User: The target is a bacterial TusE/DsrC/DsvC family sulfur relay protein.

Target sequence: MPTISVSNTRINVDDEGYLIDFQSWNETVARALAEREGLGELTKDRMDILQFMRDYYKRFNSFPIVQAVCKNLHQSKDCTYEQFPDPLKAWKVAGLPKPTTEVFALLRHNL

Starting minibinder: SKEAIAKYIKEEIEKIKKDIEAVKKSGLSADKKMKKIVALKNKVLDLLDLQDPEDKALEDQLILVHNNAVRVIIKLAQ

Structure prediction before any mutation:
């Protein structure tokens, strides 16, 4: 099992960069994953979106609807794309498992 | 009123569910089915913009219909 060290944080990701232990995710792990993906700072707004994605996934096993995310978080209308222009990177940083076909369609085509 | 809007959304959800099933059963080409299902999915997004986010039960109903429409879109693209 690959284990990588990012900013002195050991994280256990698969060969495609998906977090292996869903339950191990926390803010420190998220920041390490963000660094791995080449993202900048995880501001409060970014972290709120990541937490929403994890909560949504626990309920629906899917990528959330942008309008629902931004409305529930009281952020701007297109907040998810403004904060994370590449939604697959947001998915990985949220520590979610490799997407299903349905989730990939949502990520790539803005369904 | 909030009650009137919620009632409207619930009625629209049932119409959209029915329309999705009708499109699936139709003899339309995959391309025409795709266009119709995308339009219905977009109607669900409009309803999400309208509904009260504190009404979690109604929000969940909209999310489920949206995700069902997405699954149909994916199957049609195969």
């Amino acid at each position: 099992m690959p284990t990588i060290s990012v900013s002195n944080t050991r994280i256990n990701v698969d060969d495609e960069g998906y977090l292996i232990d869903f339950q191990s995710w926390n803010e420190t792990v998220a920041r390490a994953l963000a660094e791995r993906e080449g993202l900048g700072e995880l501001t409060k707004d970014r972290m709120d979106i990541l937490q929403f994605m994890r909560d949504y996934y626990k309920r629906f096993n899917s990528f959330p609807i942008v309008q629902a995310v931004c409305k529930n978080l009281h952020q701007s209308k297109d907040c998810t794309y403004e904060q994370f222009p590449d939604p697959l990177k947001a998915w990985k940083v949220a520590g979610l498992p490799k997407p299903t076909t349905e989730v990939f369609a949502l990520l790539r085509h803005n369904l | 009123s909030k009650e009137a809007i919620a009632k409207y959304i619930k009625e629209e959800i049932e119409k959209i569910k029915k329309d999705i099933e009708a499109v699936k059963k139709s003899g339309l080409s995959a391309d025409k089915k795709m266009k119709k299902i995308v339009a219905l999915k977009n109607k669900v997004l409009d309803l999400l913009d309208l509904q009260d986010p504190e009404d979690k039960a109604l929000e969940d109903q909209l999310i489920l219909v949206h995700n069902n429409a997405v699954r149909v879109i994916i199957k049609l693209a195969q």

All structures and binding effects here are computed, not measured.

The binder's loop residue P53 rests against target K71. What is the expected outcome of P53D?

Model: Probably little change in binding, so the starting design remains the template. Aspartate still meets target K71, suggesting that this contact does not need proline.

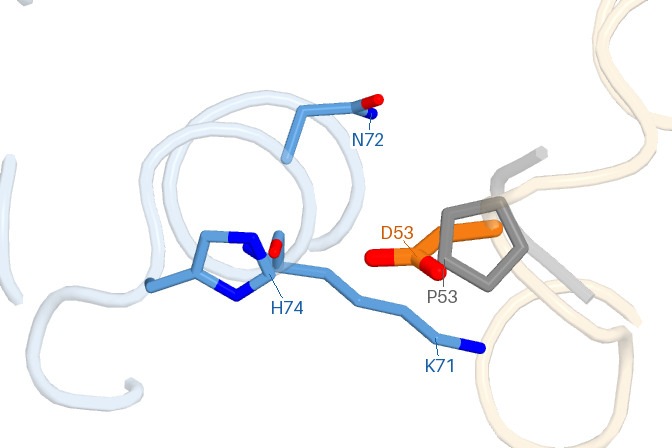
P53D near target K71, N72 and H74, with the old side chain gray, the new one orange and target residues blue. Dashes in these pictures mark polar contacts in a single prediction; the text follows the consensus of the predictions, so the two can differ.

User: D49 in helix 2 has a backbone hydrogen bond with target K71, and I74 in helix 3 touches target E102 and A105. Does binding go down after D49E+I74H?

Model: Yes, it is predicted to fall. The binder cannot be placed reliably, so contacts cannot explain why.

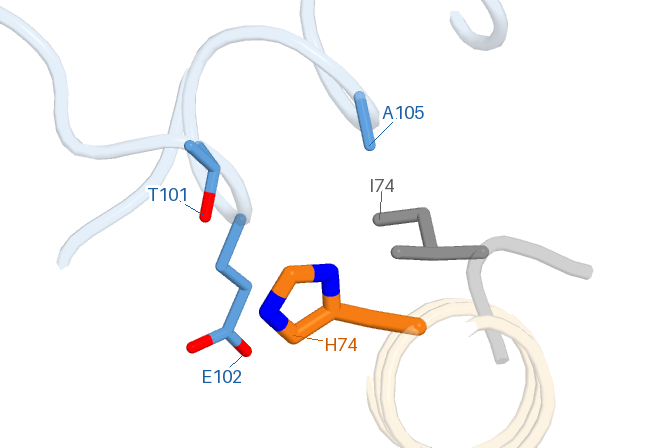
I74H beside target T101, E102 and A105.

User: L50 in helix 2 grazes target K71, and loop residue Q51 shares a backbone hydrogen bond with it. Would you expect L50E+Q51V to loosen the binder's hold?

Model: No, the predicted hold is about the same, and the template stays. Both contacts persist, plausibly because one is marginal and the other uses the backbone.

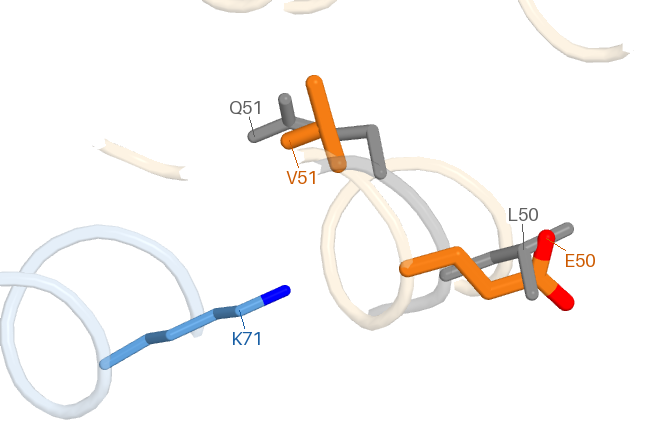
L50E+Q51V with target K71.

User: I73 in helix 3 has no stable target contact. Does Q51L+I73Y, which also changes that loop position, improve complementarity?

Model: Yes, predicted binding improves greatly, and this becomes the template. L51 keeps the backbone bond, Y73 reaches target H109 and L111, and binder I74 gains target L106 and L111. The larger ring probably extends the hydrophobic interface, though neither mutation is tested alone.

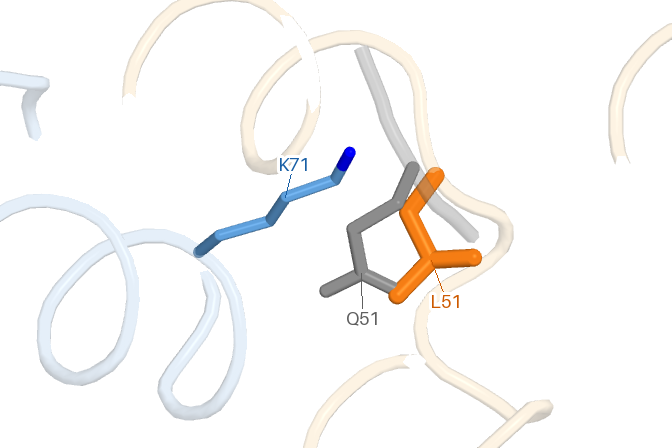
Q51L next to target K71.

User: In helix 3, N67 hydrogen-bonds to target Y56, and R71 forms a salt bridge with target E102. How does N67S+R71K alter recognition?

Model: Modelled recognition worsens sharply. S67 loses the hydrogen bond, binder K71 touches target E102 without the salt bridge, and I74 loses target L106 and L111. Both replacements may be too short for the original polar interactions.

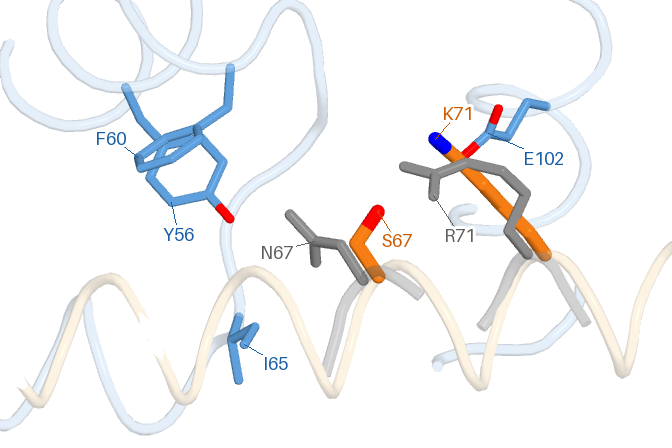
N67S+R71K among target Y56, F60, I65 and E102.

User: E59 in helix 3 hydrogen-bonds to target N72, while Y73 lies against target H109 and L111. What should I expect from E59T+Y73W?

Model: Probably much weaker binding. Target N72 loses its bonds to binder positions 56 and 59, and W73 retains only target L111. Threonine's short reach or tryptophan's bulk could be responsible.

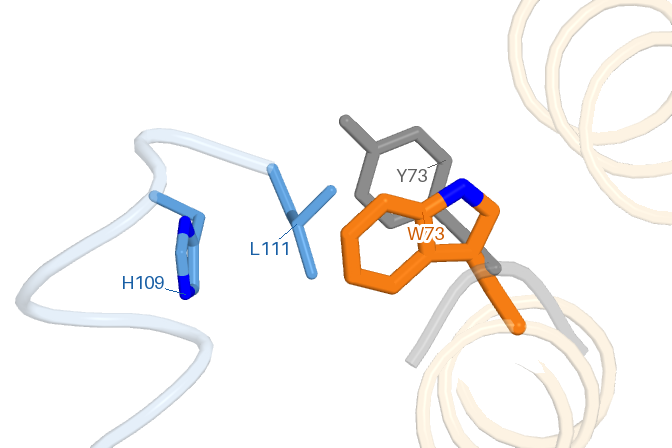
Y73W with target H109 and L111.

User: I74 now touches target E102, A105, L106 and L111. Does binding drop with I74Y?

Model: Yes, the predicted drop is large. Tyrosine contacts only target T101 and A105, suggesting that its ring cannot fit where isoleucine meets the leucines.

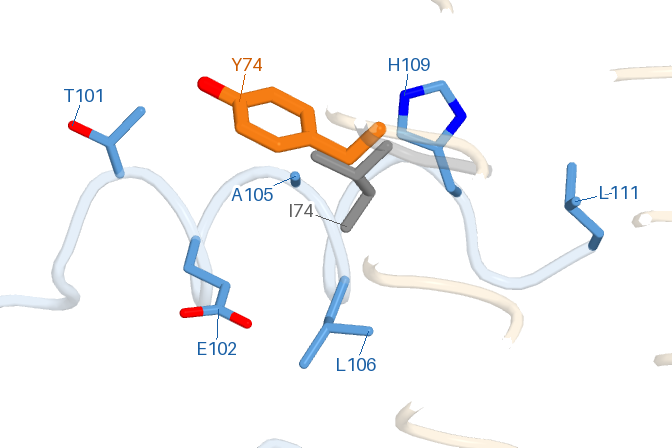
I74Y amid target T101, E102, A105, L106, H109 and L111.

User: K35 in helix 2 has no lasting target contact, and N67 bonds to target Y56. Would K35E+N67H loosen the hold?

Model: No, it is predicted to tighten, and both mutations join the template. H67 keeps the hydrogen bond and also lays its ring against target Y56, while E35 stays off the interface. The added packing is a plausible cause, although the charge reversal could contribute.

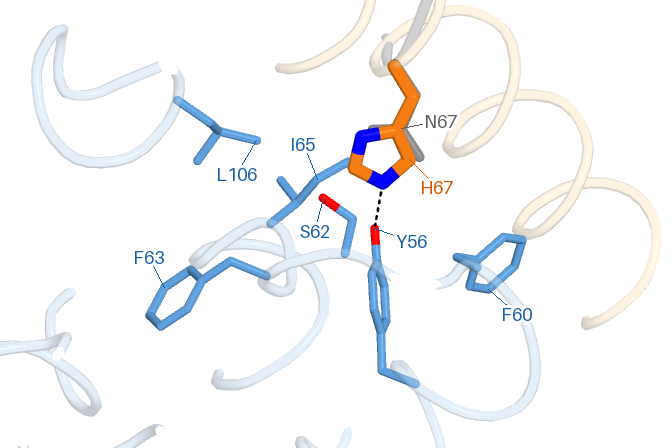
N67H among target Y56, F60, S62, F63, I65 and L106.

User: K56 in helix 3 hydrogen-bonds to target N72, and I74 sits against target A105, L106 and L111. Does K56P+I74E make the surfaces fit better?

Model: No, computed binding is far worse. The binder shifts, P56 loses the bond, and E74 instead bonds to target T100 and touches target V103. Proline may disturb the helix, and glutamate probably suits the hydrophobic patch poorly.

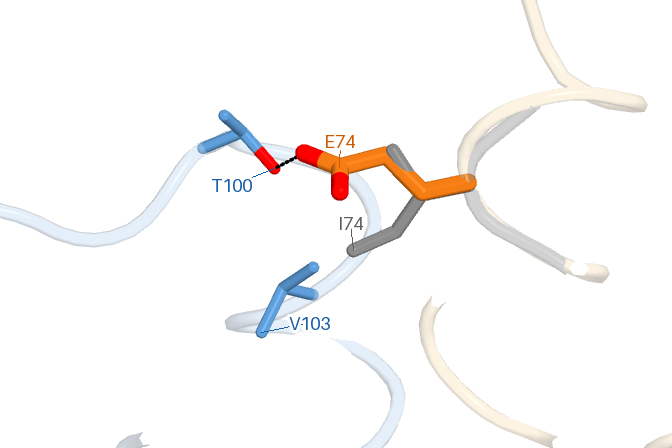
I74E near target T100 and V103, with the old binder overlaid on the new pose.

User: In helix 2, K41 leans on target L111, and D49 has its backbone bond with target K71. How does K41T+D49Q affect recognition?

Model: Predicted recognition is much poorer. Q49 preserves the backbone bond, but T41 and I74 both lose target L111. Lysine's long hydrocarbon stem may help enclose that leucine, though its role is not isolated.

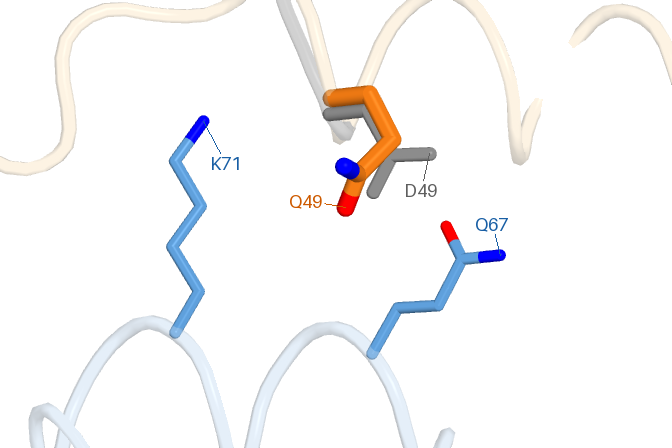
D49Q beside target Q67 and K71.

User: L45 in helix 2 touches target Q67, and H67 bonds to and rests on target Y56. What is the likely result of L45S+H67M?

Model: Probably diminished binding. S45 still touches target Q67, but M67 trades target Y56 for F60, which binder D60 no longer contacts. Methionine's inability to replace histidine's hydrogen bond may matter.

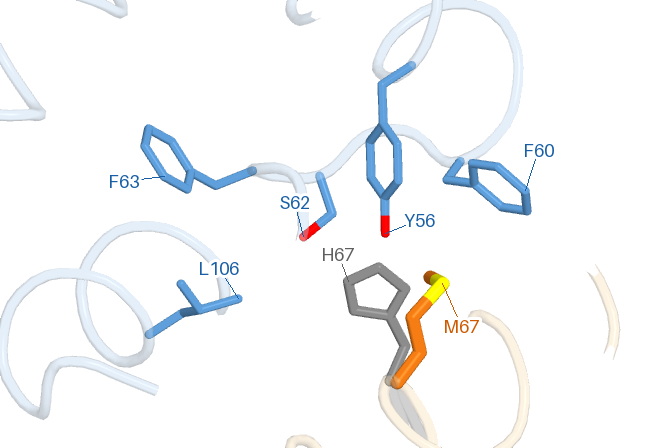
H67M with target Y56, F60, S62, F63 and L106.

User: Returning to I74, against target A105, L106 and L111, does binding fall with I74E alone?

Model: Yes, steeply in the prediction. E74 turns to target T100 and V103 and lies near the negative charge of target E102, which loses its salt bridge with binder R71. Repulsion and lost hydrophobic contact probably both contribute.

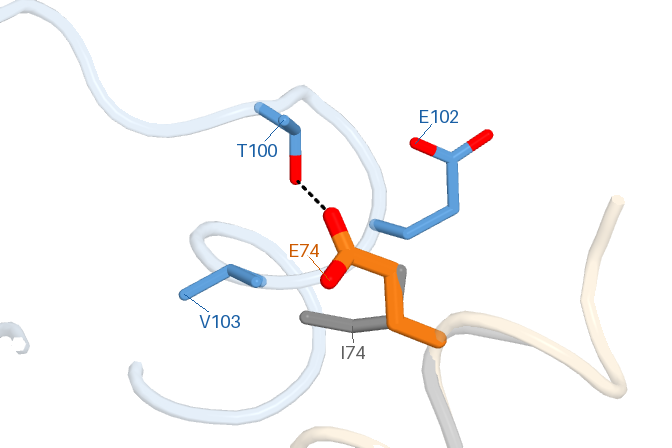
I74E near target T100, E102 and V103, with the old binder overlaid on the new pose.

User: A57 in helix 3 makes no consistent target contact. Would you expect A57E to weaken the grip?

Model: No, the modelled grip is essentially unchanged, and the template keeps alanine. Glutamate finds no partner either, which likely explains the tolerance.

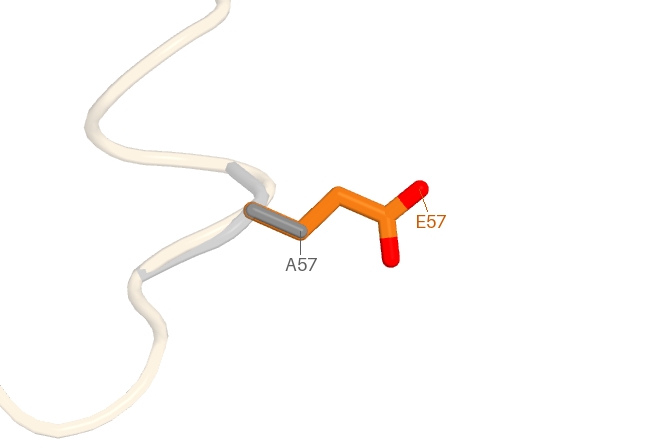
A57E, with no target residue close enough to draw.

User: H66 in helix 3 lies against target I65. Does H66Y improve complementarity?

Model: Yes, predicted binding improves, making this variant the template. Y66 stays on target I65, while neighbouring binder H67 gains hydrogen bonds to target S62 and E102. Tyrosine may seat the helix so that these bonds outweigh some lost contact with target Q67, H109 and L111.

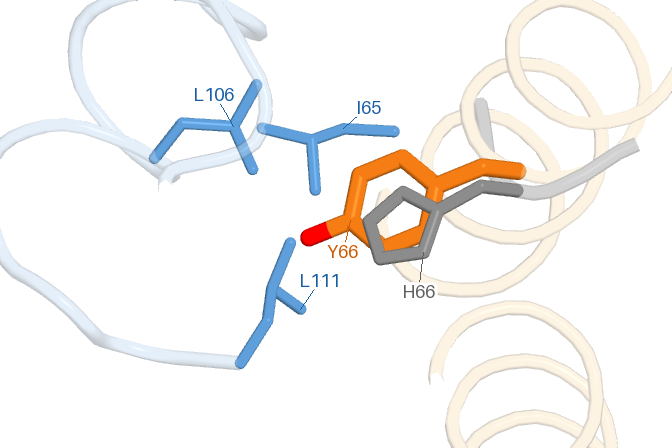
H66Y beside target I65, L106 and L111.

User: K56 bonds to target N72, and I63 in helix 3 nestles against target Y56 and F60. What does K56L+I63V do to recognition?

Model: It is predicted to deteriorate greatly. L56 loses the bond and Y73 leaves target L111, although V63 retains both aromatic partners. The missing polar group, valine's smaller volume or both could explain it.

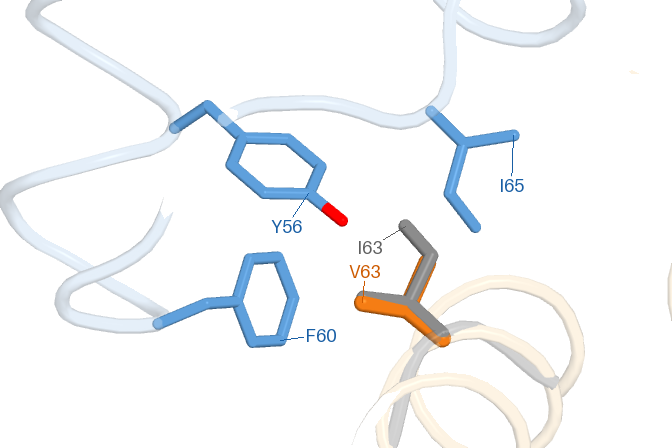
I63V with target Y56, F60 and I65.

User: A57 remains off the interface, while H67 bonds to target Y56, S62 and E102. What outcome is expected for A57E+H67N?

Model: Probably far weaker binding. N67 loses those bonds and only brushes target Y56 and F60. Since A57E alone looks neutral on the previous template, losing histidine is the likely cause.

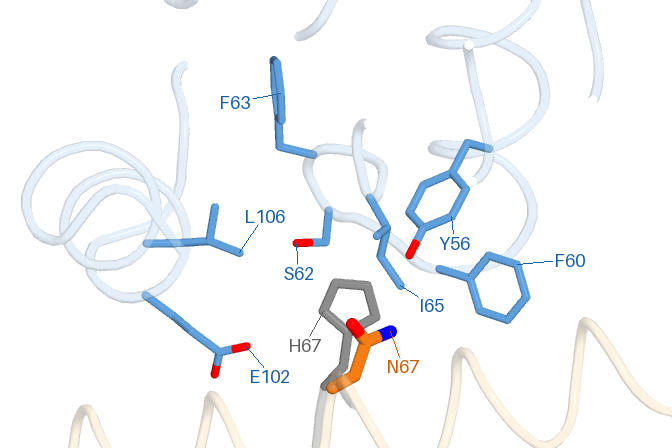
H67N among target Y56, F60, S62, F63, I65, E102 and L106.

User: E59 bonds to target N72, and H67 has that same network. Does binding decrease after E59Q+H67N?

Model: Yes, computed binding falls a long way. Q59 keeps its bond, but N67 again merely skims target Y56 and F60. This also points to histidine's importance, though removing the charge of E59 may add to the loss.

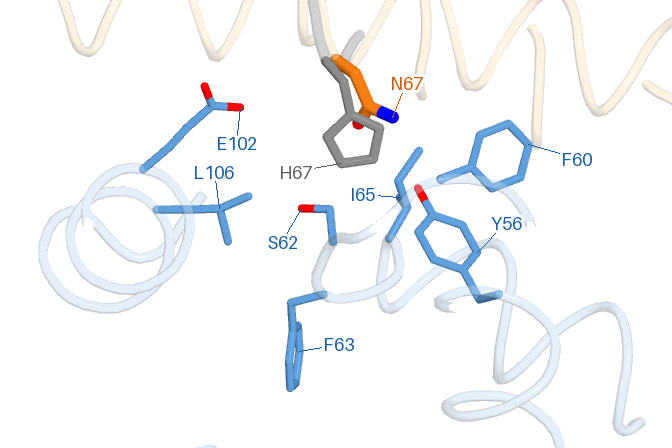
H67N in this variant, with target Y56, F60, S62, F63, I65, E102 and L106.

User: Which design is best overall?

Model: The template carrying K35E+Q51L+H66Y+N67H+I73Y is predicted to bind far better than the start, with a confidently modelled interface.

Final sequence: SKEAIAKYIKEEIEKIKKDIEAVKKSGLSADKKMEKIVALKNKVLDLLDLLDPEDKALEDQLILVYHNAVRVYIKLAQ

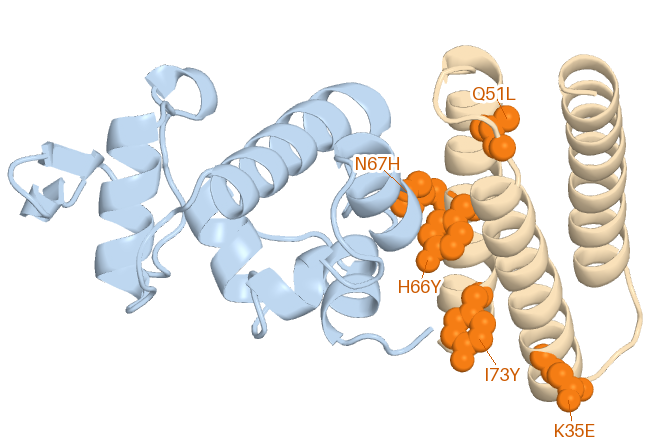
The final complex, with the target pale blue, the binder pale orange and side chains differing from the start as orange spheres.

User: What does this target want from a binder?

Model: The predictions favor an interface carried mainly by helix 3. At its centre, they prefer tyrosine at 66 against target I65, and histidine at 67, whose ring combines packing with hydrogen bonds to target Y56, S62 and E102.

Hydrophobic contacts flank this centre. Binder I63 and L64 cover target F60, while binder V70, Y73 and I74, helped by K41, meet the target's E102 to L111 stretch. The favored designs also keep long polar side chains at 56 and 59 for target N72, and salt bridges from binder D60 to target R59 and binder R71 to target E102.

Binder positions 50, 51, 53 and 57 appear to tolerate the mutations tried. The predictions argue against glutamate or a bulky ring at 74, and against giving up histidine at 67. Paired mutations also suggest, less certainly, avoiding shorter side chains at 41, 56, 59, 63 and 71, or tryptophan at 73.